The target is a MoaD/ThiS family protein from a Desulfurococcaceae archaeon: MVRVIYAGALRELAGVAEDVLRLPGGEVGLGELLRRLVVLRPGLALAERVSPMIWVFVNGRQVLPTDSVRVRDGDTVLLMPPLYEGG

The starting design is a 68-residue minibinder: PTKEEVVVRTAFVLARQLAGMRREARRLPPGSPARRRLERLIRATRRNARAFLEEFGMPRLAERLFGQ

This is the structural model for those sequences.
């Protein structure tokens, strides 16, 4: 199981504060995980249109959404809106 | 790691990023477009990091790390 935490405006876009996902193979690529989250929470697709880069933290370590990082059972992924001035 | 541990770790990453951005801003010419852009990013990062910790029930840590 992987826990996904949505911070700030991402909570409203996702419609939930967090998700818990099964990983059938015990792990998944970060890019595939993010794609699955958009399928599960379609409102997250709007985040990419308004703010094309979210901040991703796996167990408190920042990674780029495009990194070839593996997410494994027991990991916590935190998604945070961009921290640049624009609002 | 617990949810709380991840939140705290994230906050310290953001604090480290802010410190780095402030150091870089001091190296740029006063009033330059690059410095103004970085100073805006610093303010936005501080506000977002503070709000993040408050959202997750850590207002004392928010004040300690991002109260400026």
């Amino acid at each position: 199981m992987v826990r996904v935490i949505y911070a700030g405006a991402l909570r409203e876009l996702a419609g939930v504060a967090e998700d818990v996902l099964r990983l059938p193979g015990g792990e998944v690529g970060l890019g595939e995980l993010l794609r699955r989250l958009v399928v599960l929470r379609p409102g997250l697709a709007l985040a990419e249109r308004v703010s094309p880069m979210i901040w991703v933290f796996v167990n408190g370590r920042q990674v780029l959404p495009t990194d070839s990082v593996r997410v494994r059972d027991g990991d916590t992924v935190l998604l945070m809106p961009p921290l640049y001035e624009g609002g | 790691p617990t949810k709380e541990e991840v939140v705290v770790r994230t906050a310290f990453v953001l604090a480290r990023q802010l410190a780095g951005m402030r150091r870089e801003a001091r190296r740029l010419p006063p009033g330059s477009p690059a410095r103004r852009r970085l100073e805006r990013l610093i303010r936005a990062t501080r506000r977002n990091a503070r709000a993040f910790l408050e959202e997750f029930g850590m207002p004392r840590l928010a004040e300690r790390l991002f109260g400026q």

The site centers on target strands that expose I5, A7, W55, F57, L78 and M80. Around this hydrophobic patch lie the target's charged R11 and E18, polar N59 and Q62, and a loop carrying L83 and Y84. The binder meets it with two helices.

All structures and binding outcomes here are computed, not measured. Each design is compared with the parent sequence, meaning the best one so far.

## Design 1: L14→R + R40→P

The L14→R + R40→P variant is predicted to bind worse. In the parent, binder L14 on helix 1 rests against target W55 and M80, while R40 on helix 2 forms a salt bridge with target E85. The variant cannot be placed reliably. Either a charge in the hydrophobic patch or a proline in the helix could be responsible.

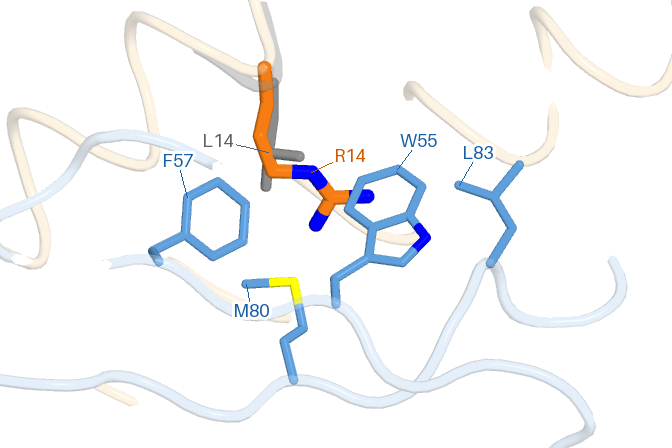
L14→R near target W55, F57, M80 and L83, with the old side chain gray, the new one orange and target residues blue. Dashes in these pictures mark polar contacts in a single prediction; the text counts only contacts that most of the models share.

## Design 2: Q17→I + F52→V

Were the binder to take on Q17→I + F52→V, the expected result would be a large loss of binding. Binder Q17 touches target W55 and hydrogen-bonds to Q62, and binder F52 covers target A7, L78 and M80. The new contacts are uncertain, but isoleucine cannot make that hydrogen bond, and valine covers much less surface than a phenyl ring.

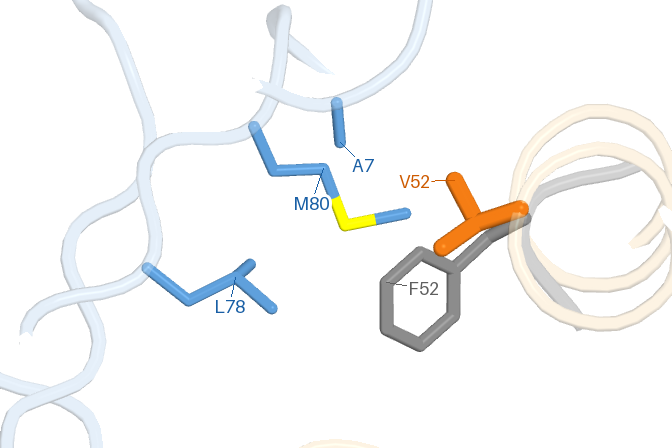
F52→V, overlaid on the parent's pose, beside target A7, L78 and M80.

## Design 3: V6→Q + R40→M

In the prediction, V6→Q + R40→M seems to hurt binding badly. Binder V6 sits against target N59 and T76, where a longer, polar glutamine may fit poorly. Methionine cannot keep binder R40's salt bridge. With no dependable pose, the two effects remain unresolved.

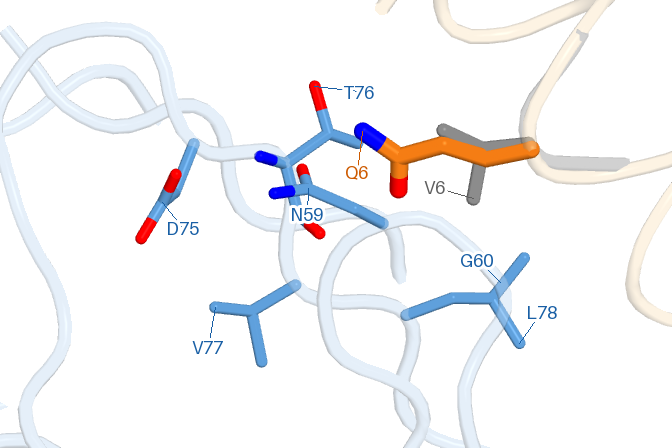
V6→Q, overlaid on the parent's pose, near target N59, G60, T76 and L78.

## Design 4: K3→R

Modelled binding by the K3→R variant resembles that of the parent sequence, which is retained. Binder K3 lies against target I5 and pairs with E18. Arginine keeps the I5 contact but loses the salt bridge, suggesting that this ion pair contributes little.

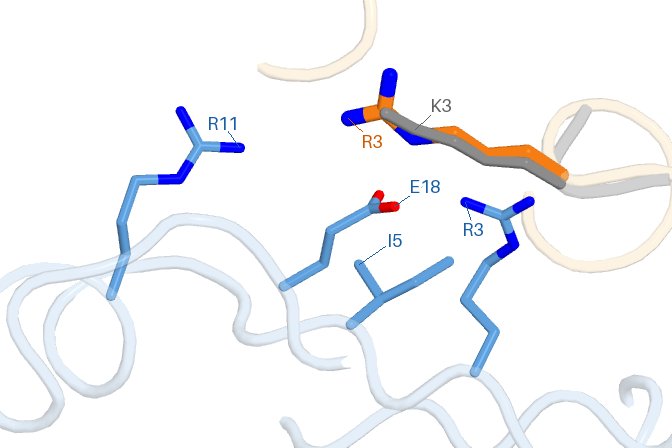
Binder K3→R beside target R3, I5, R11 and E18.

## Design 5: R9→L + L14→A

For the binder carrying R9→L + L14→A, computed association is strongly disfavored relative to the parent. Binder R9 hydrogen-bonds to the backbone of target N59 and leans on G60. Leucine's side chain cannot donate that bond, and alanine at 14 probably leaves a gap beside target W55 and M80. No reliable pose is available to confirm either idea.

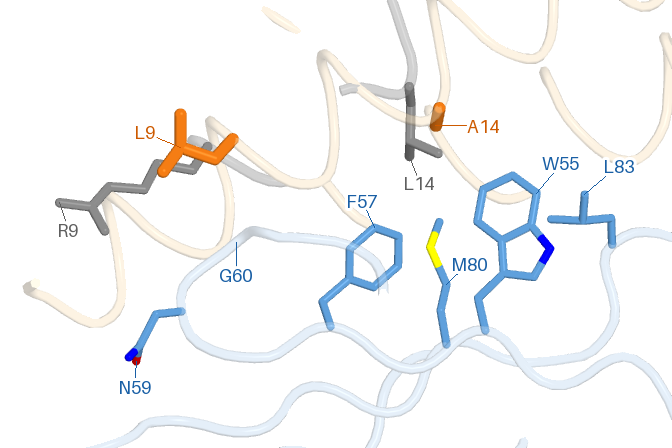
R9→L + L14→A with target W55, N59, G60 and M80.

## Design 6: N48→P

The N48→P variant is predicted to bind better and becomes the parent sequence. Binder N48, in helix 2, packs against target L83. Proline only grazes it, while binder T45 gains contact with target Y84. Proline usually strains a helix, so a local adjustment may suit this target loop, or removing asparagine may itself help.

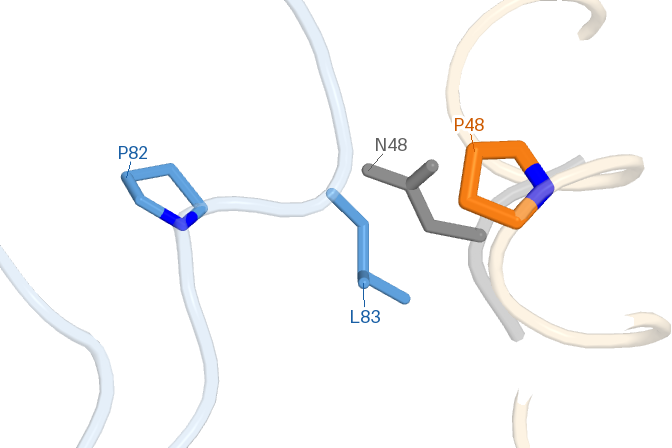
N48→P beside target P82 and L83.

## Design 7: L14→E + E55→L

With L14→E + E55→L, the modelled interface binds far worse. In the new parent, binder L14 touches target W55, M80 and L83. Binder E55 forms a salt bridge with target R11 and hydrogen-bonds to the G8 backbone. The variant's placement is uncertain. Burying a carboxylate at 14 is plausibly costly, though leucine at 55 may share the blame.

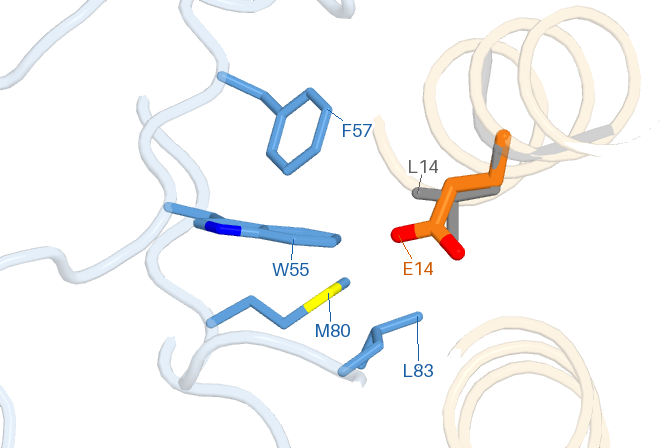
L14→E, overlaid on the parent's pose, among target W55, F57, M80 and L83.

## Design 8: K3→I + L14→K

Adopting K3→I + L14→K would bring a large predicted loss of binding. Isoleucine cannot pair with target E18 as binder K3 does, and lysine brings a charge to L14's nonpolar surroundings. Stripping water from a charged group is expensive, which offers a likely explanation, although the new contacts cannot be trusted.

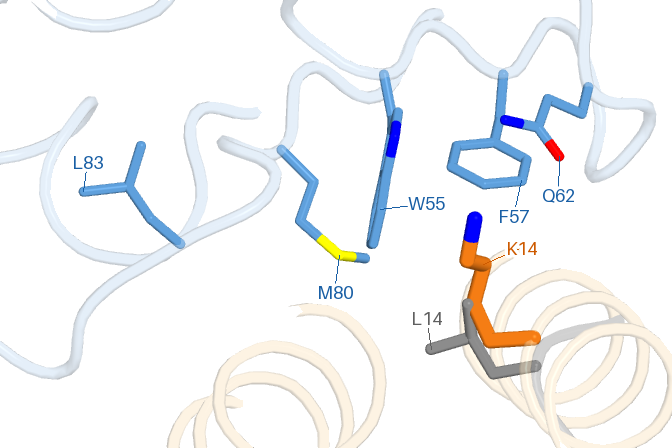
L14→K near target W55, F57, Q62 and M80.

## Design 9: L14→V + F52→H

L14→V + F52→H seems to hurt computed binding severely, and no clear pose emerges. Binder L14 and F52 approach target M80 from different helices. Valine is shorter than leucine and less suited to a helix, while histidine is more polar than phenylalanine. Either could loosen the hydrophobic center.

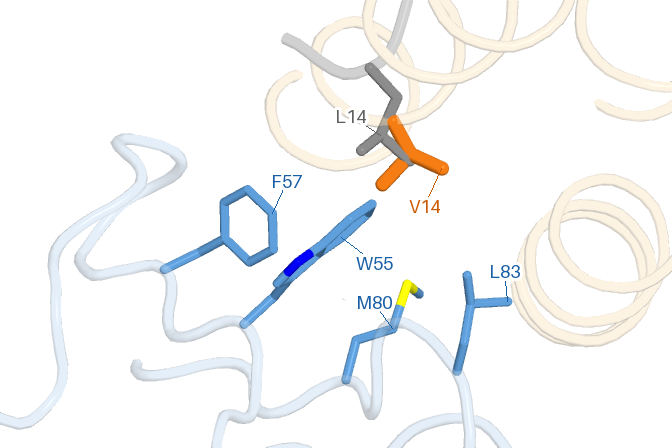
L14→V with target W55, F57, M80 and L83.

## Design 10: A49→P + E55→R

Predicted binding by the A49→P + E55→R variant trails far behind the parent's. Binder A49 only brushes target L83, but proline there could distort helix 2. Arginine at 55 would put a positive charge beside target R11, where glutamate offers a negative one. Both explanations are tentative without a trustworthy pose.

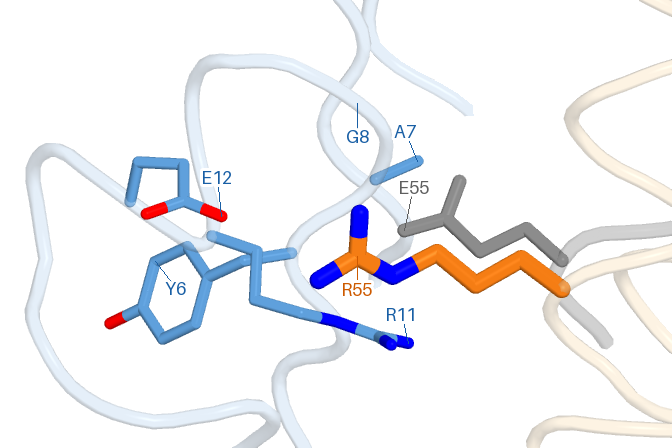
E55→R, overlaid on the parent's pose, near target G8, R11 and E12.

## Design 11: K3→R + A49→P

For the binder carrying K3→R + A49→P, modelled association is disfavored. The new arginine keeps the salt bridge to target E18 but approaches the target's own positively charged R3. Binder P49 makes no lasting contact.

Elsewhere, binder Q17 gains target W55, and binder R46 bonds with target L83 and E85. However, binder T45 loses target Y84, and F52 loses target A7 and M80. Since K3→R alone appears neutral in the starting design, the proline may be shifting helix 2, costing more in packing than the new bonds repay.

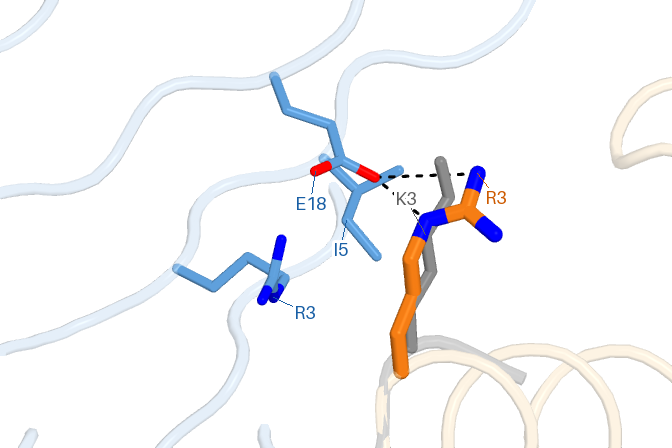
Binder K3→R with target R3, I5 and E18.

## Design 12: V7→I + P48→G

The prediction for V7→I + P48→G is improved binding, and both substitutions carry forward. Binder V7 hardly reaches target L78, whereas the larger isoleucine packs against it, as binder T10 now does. Glycine, like proline, only skims target L83, and binder T45 loses target Y84. Fuller packing on L78 or relief of proline strain could explain the gain.

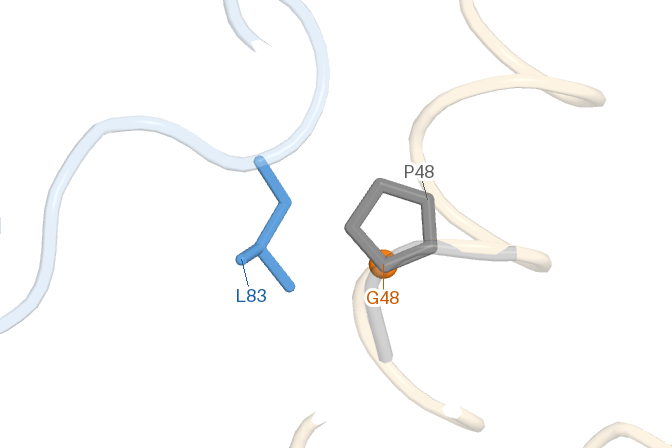
P48→G beside target L83.

## Design 13: E55→L

The E55→L variant is expected to bind worse. Leucine still touches target R11 but gives up the salt bridge and the hydrogen bond to G8. Binder F56 also loses target A7, and binder K3 comes close to the like-charged target R3. A bulky nonpolar group may sit poorly at this polar edge.

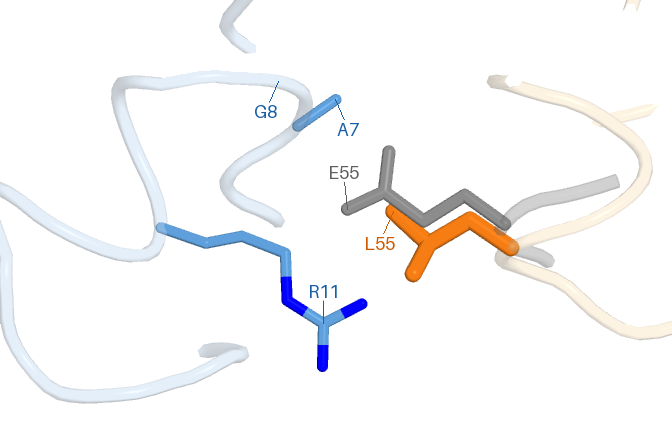
E55→L near target A7, G8 and R11.

## Design 14: L41→R + T45→Q

Taking on L41→R + T45→Q improves predicted binding, giving a new parent sequence. Arginine at 41 preserves leucine's contact with target Y84. Binder T45 scarcely reaches target L83 and Y84, but the longer glutamine lies against W55 and L83. That added reach is a plausible benefit, though neither substitution is tested alone here.

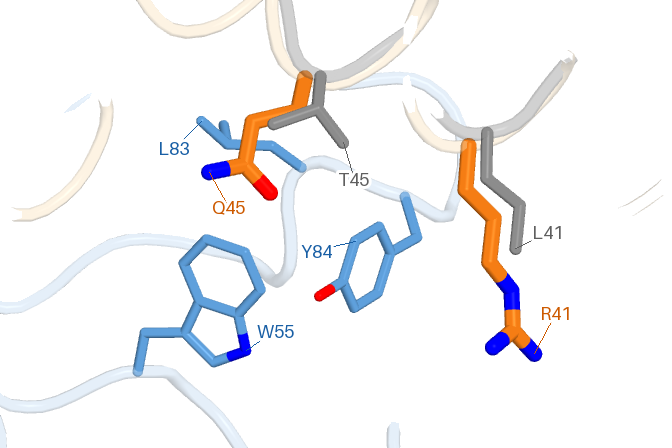
L41→R + T45→Q with target W55, L83 and Y84.

## Design 15: T10→A + Q45→T

T10→A + Q45→T seems to hurt modelled binding. Alanine keeps binder T10's contact with target F57, and binder I7 regains packing on target L78 that the parent lacks. Restoring threonine at 45 surrenders the packing on target W55 and L83. This fits a useful role for glutamine, although shrinking residue 10 may also matter.

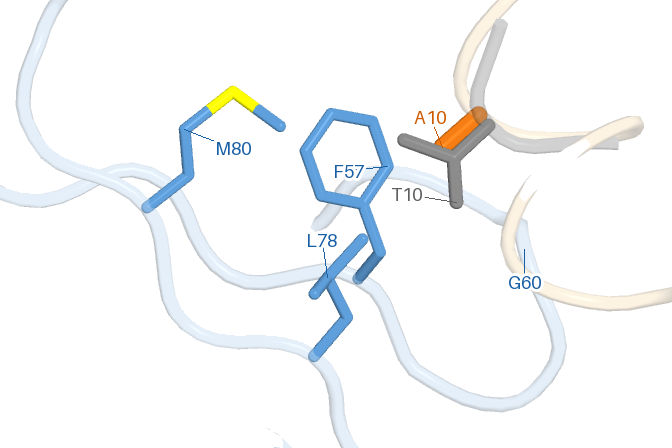
T10→A near target F57, G60, L78 and M80.

## Design 16: E55→A

Computed binding by the E55→A variant resembles the parent's, so E55 stays. Alanine abandons the contacts with target G8 and R11, and binder F56 again loses target A7. Those interactions therefore look dispensable here. Leucine's earlier penalty may reflect its bulk more than the missing bonds, though the two parents differ.

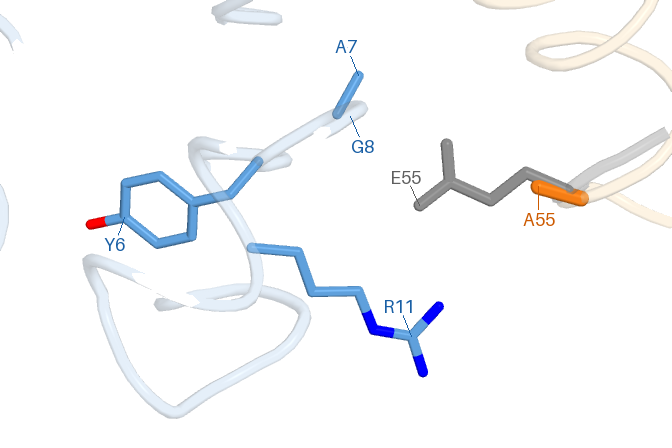
E55→A beside target Y6, A7, G8 and R11.

## What the predictions favor

The best sequence is design 14, which carries V7→I + L41→R + T45→Q + N48→G and is predicted to bind far better than the start, with a confidently modelled interface: PTKEEVIVRTAFVLARQLAGMRREARRLPPGSPARRRLERRIRAQRRGARAFLEEFGMPRLAERLFGQ

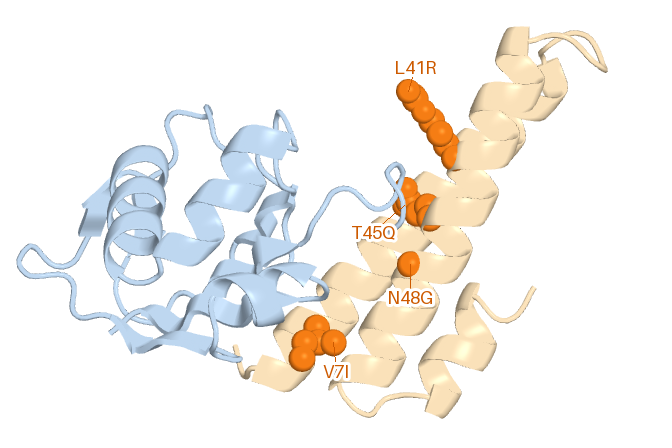
The final complex, with the target pale blue, the binder pale orange and side chains that differ from the start as orange spheres.

The predictions favor a well-filled hydrophobic center: binder L14 against target W55, M80 and L83, and binder F52 over target A7, L78 and M80. Every design that shrinks these residues or makes them polar fares worse, although each also carries a second substitution. Binder T10 and V13 extend the patch over target F57, and binder F56 covers target I5 and A7.

At the rim, the favored binder keeps compact V6 and the hydrogen-bonding R9 and Q17 near target N59 and Q62. Predicted gains accompany isoleucine at binder position 7, long polar side chains at 41 and 45 facing the target's L83–Y84 loop, and proline or glycine replacing asparagine at 48.

The salt bridges from binder positions 3 and 55 appear less important, with arginine tolerated at 3 and alanine at 55. The predictions argue against leucine at 55 and, from paired substitutions only, against charge at 14, arginine at 55, and proline at 40 or 49.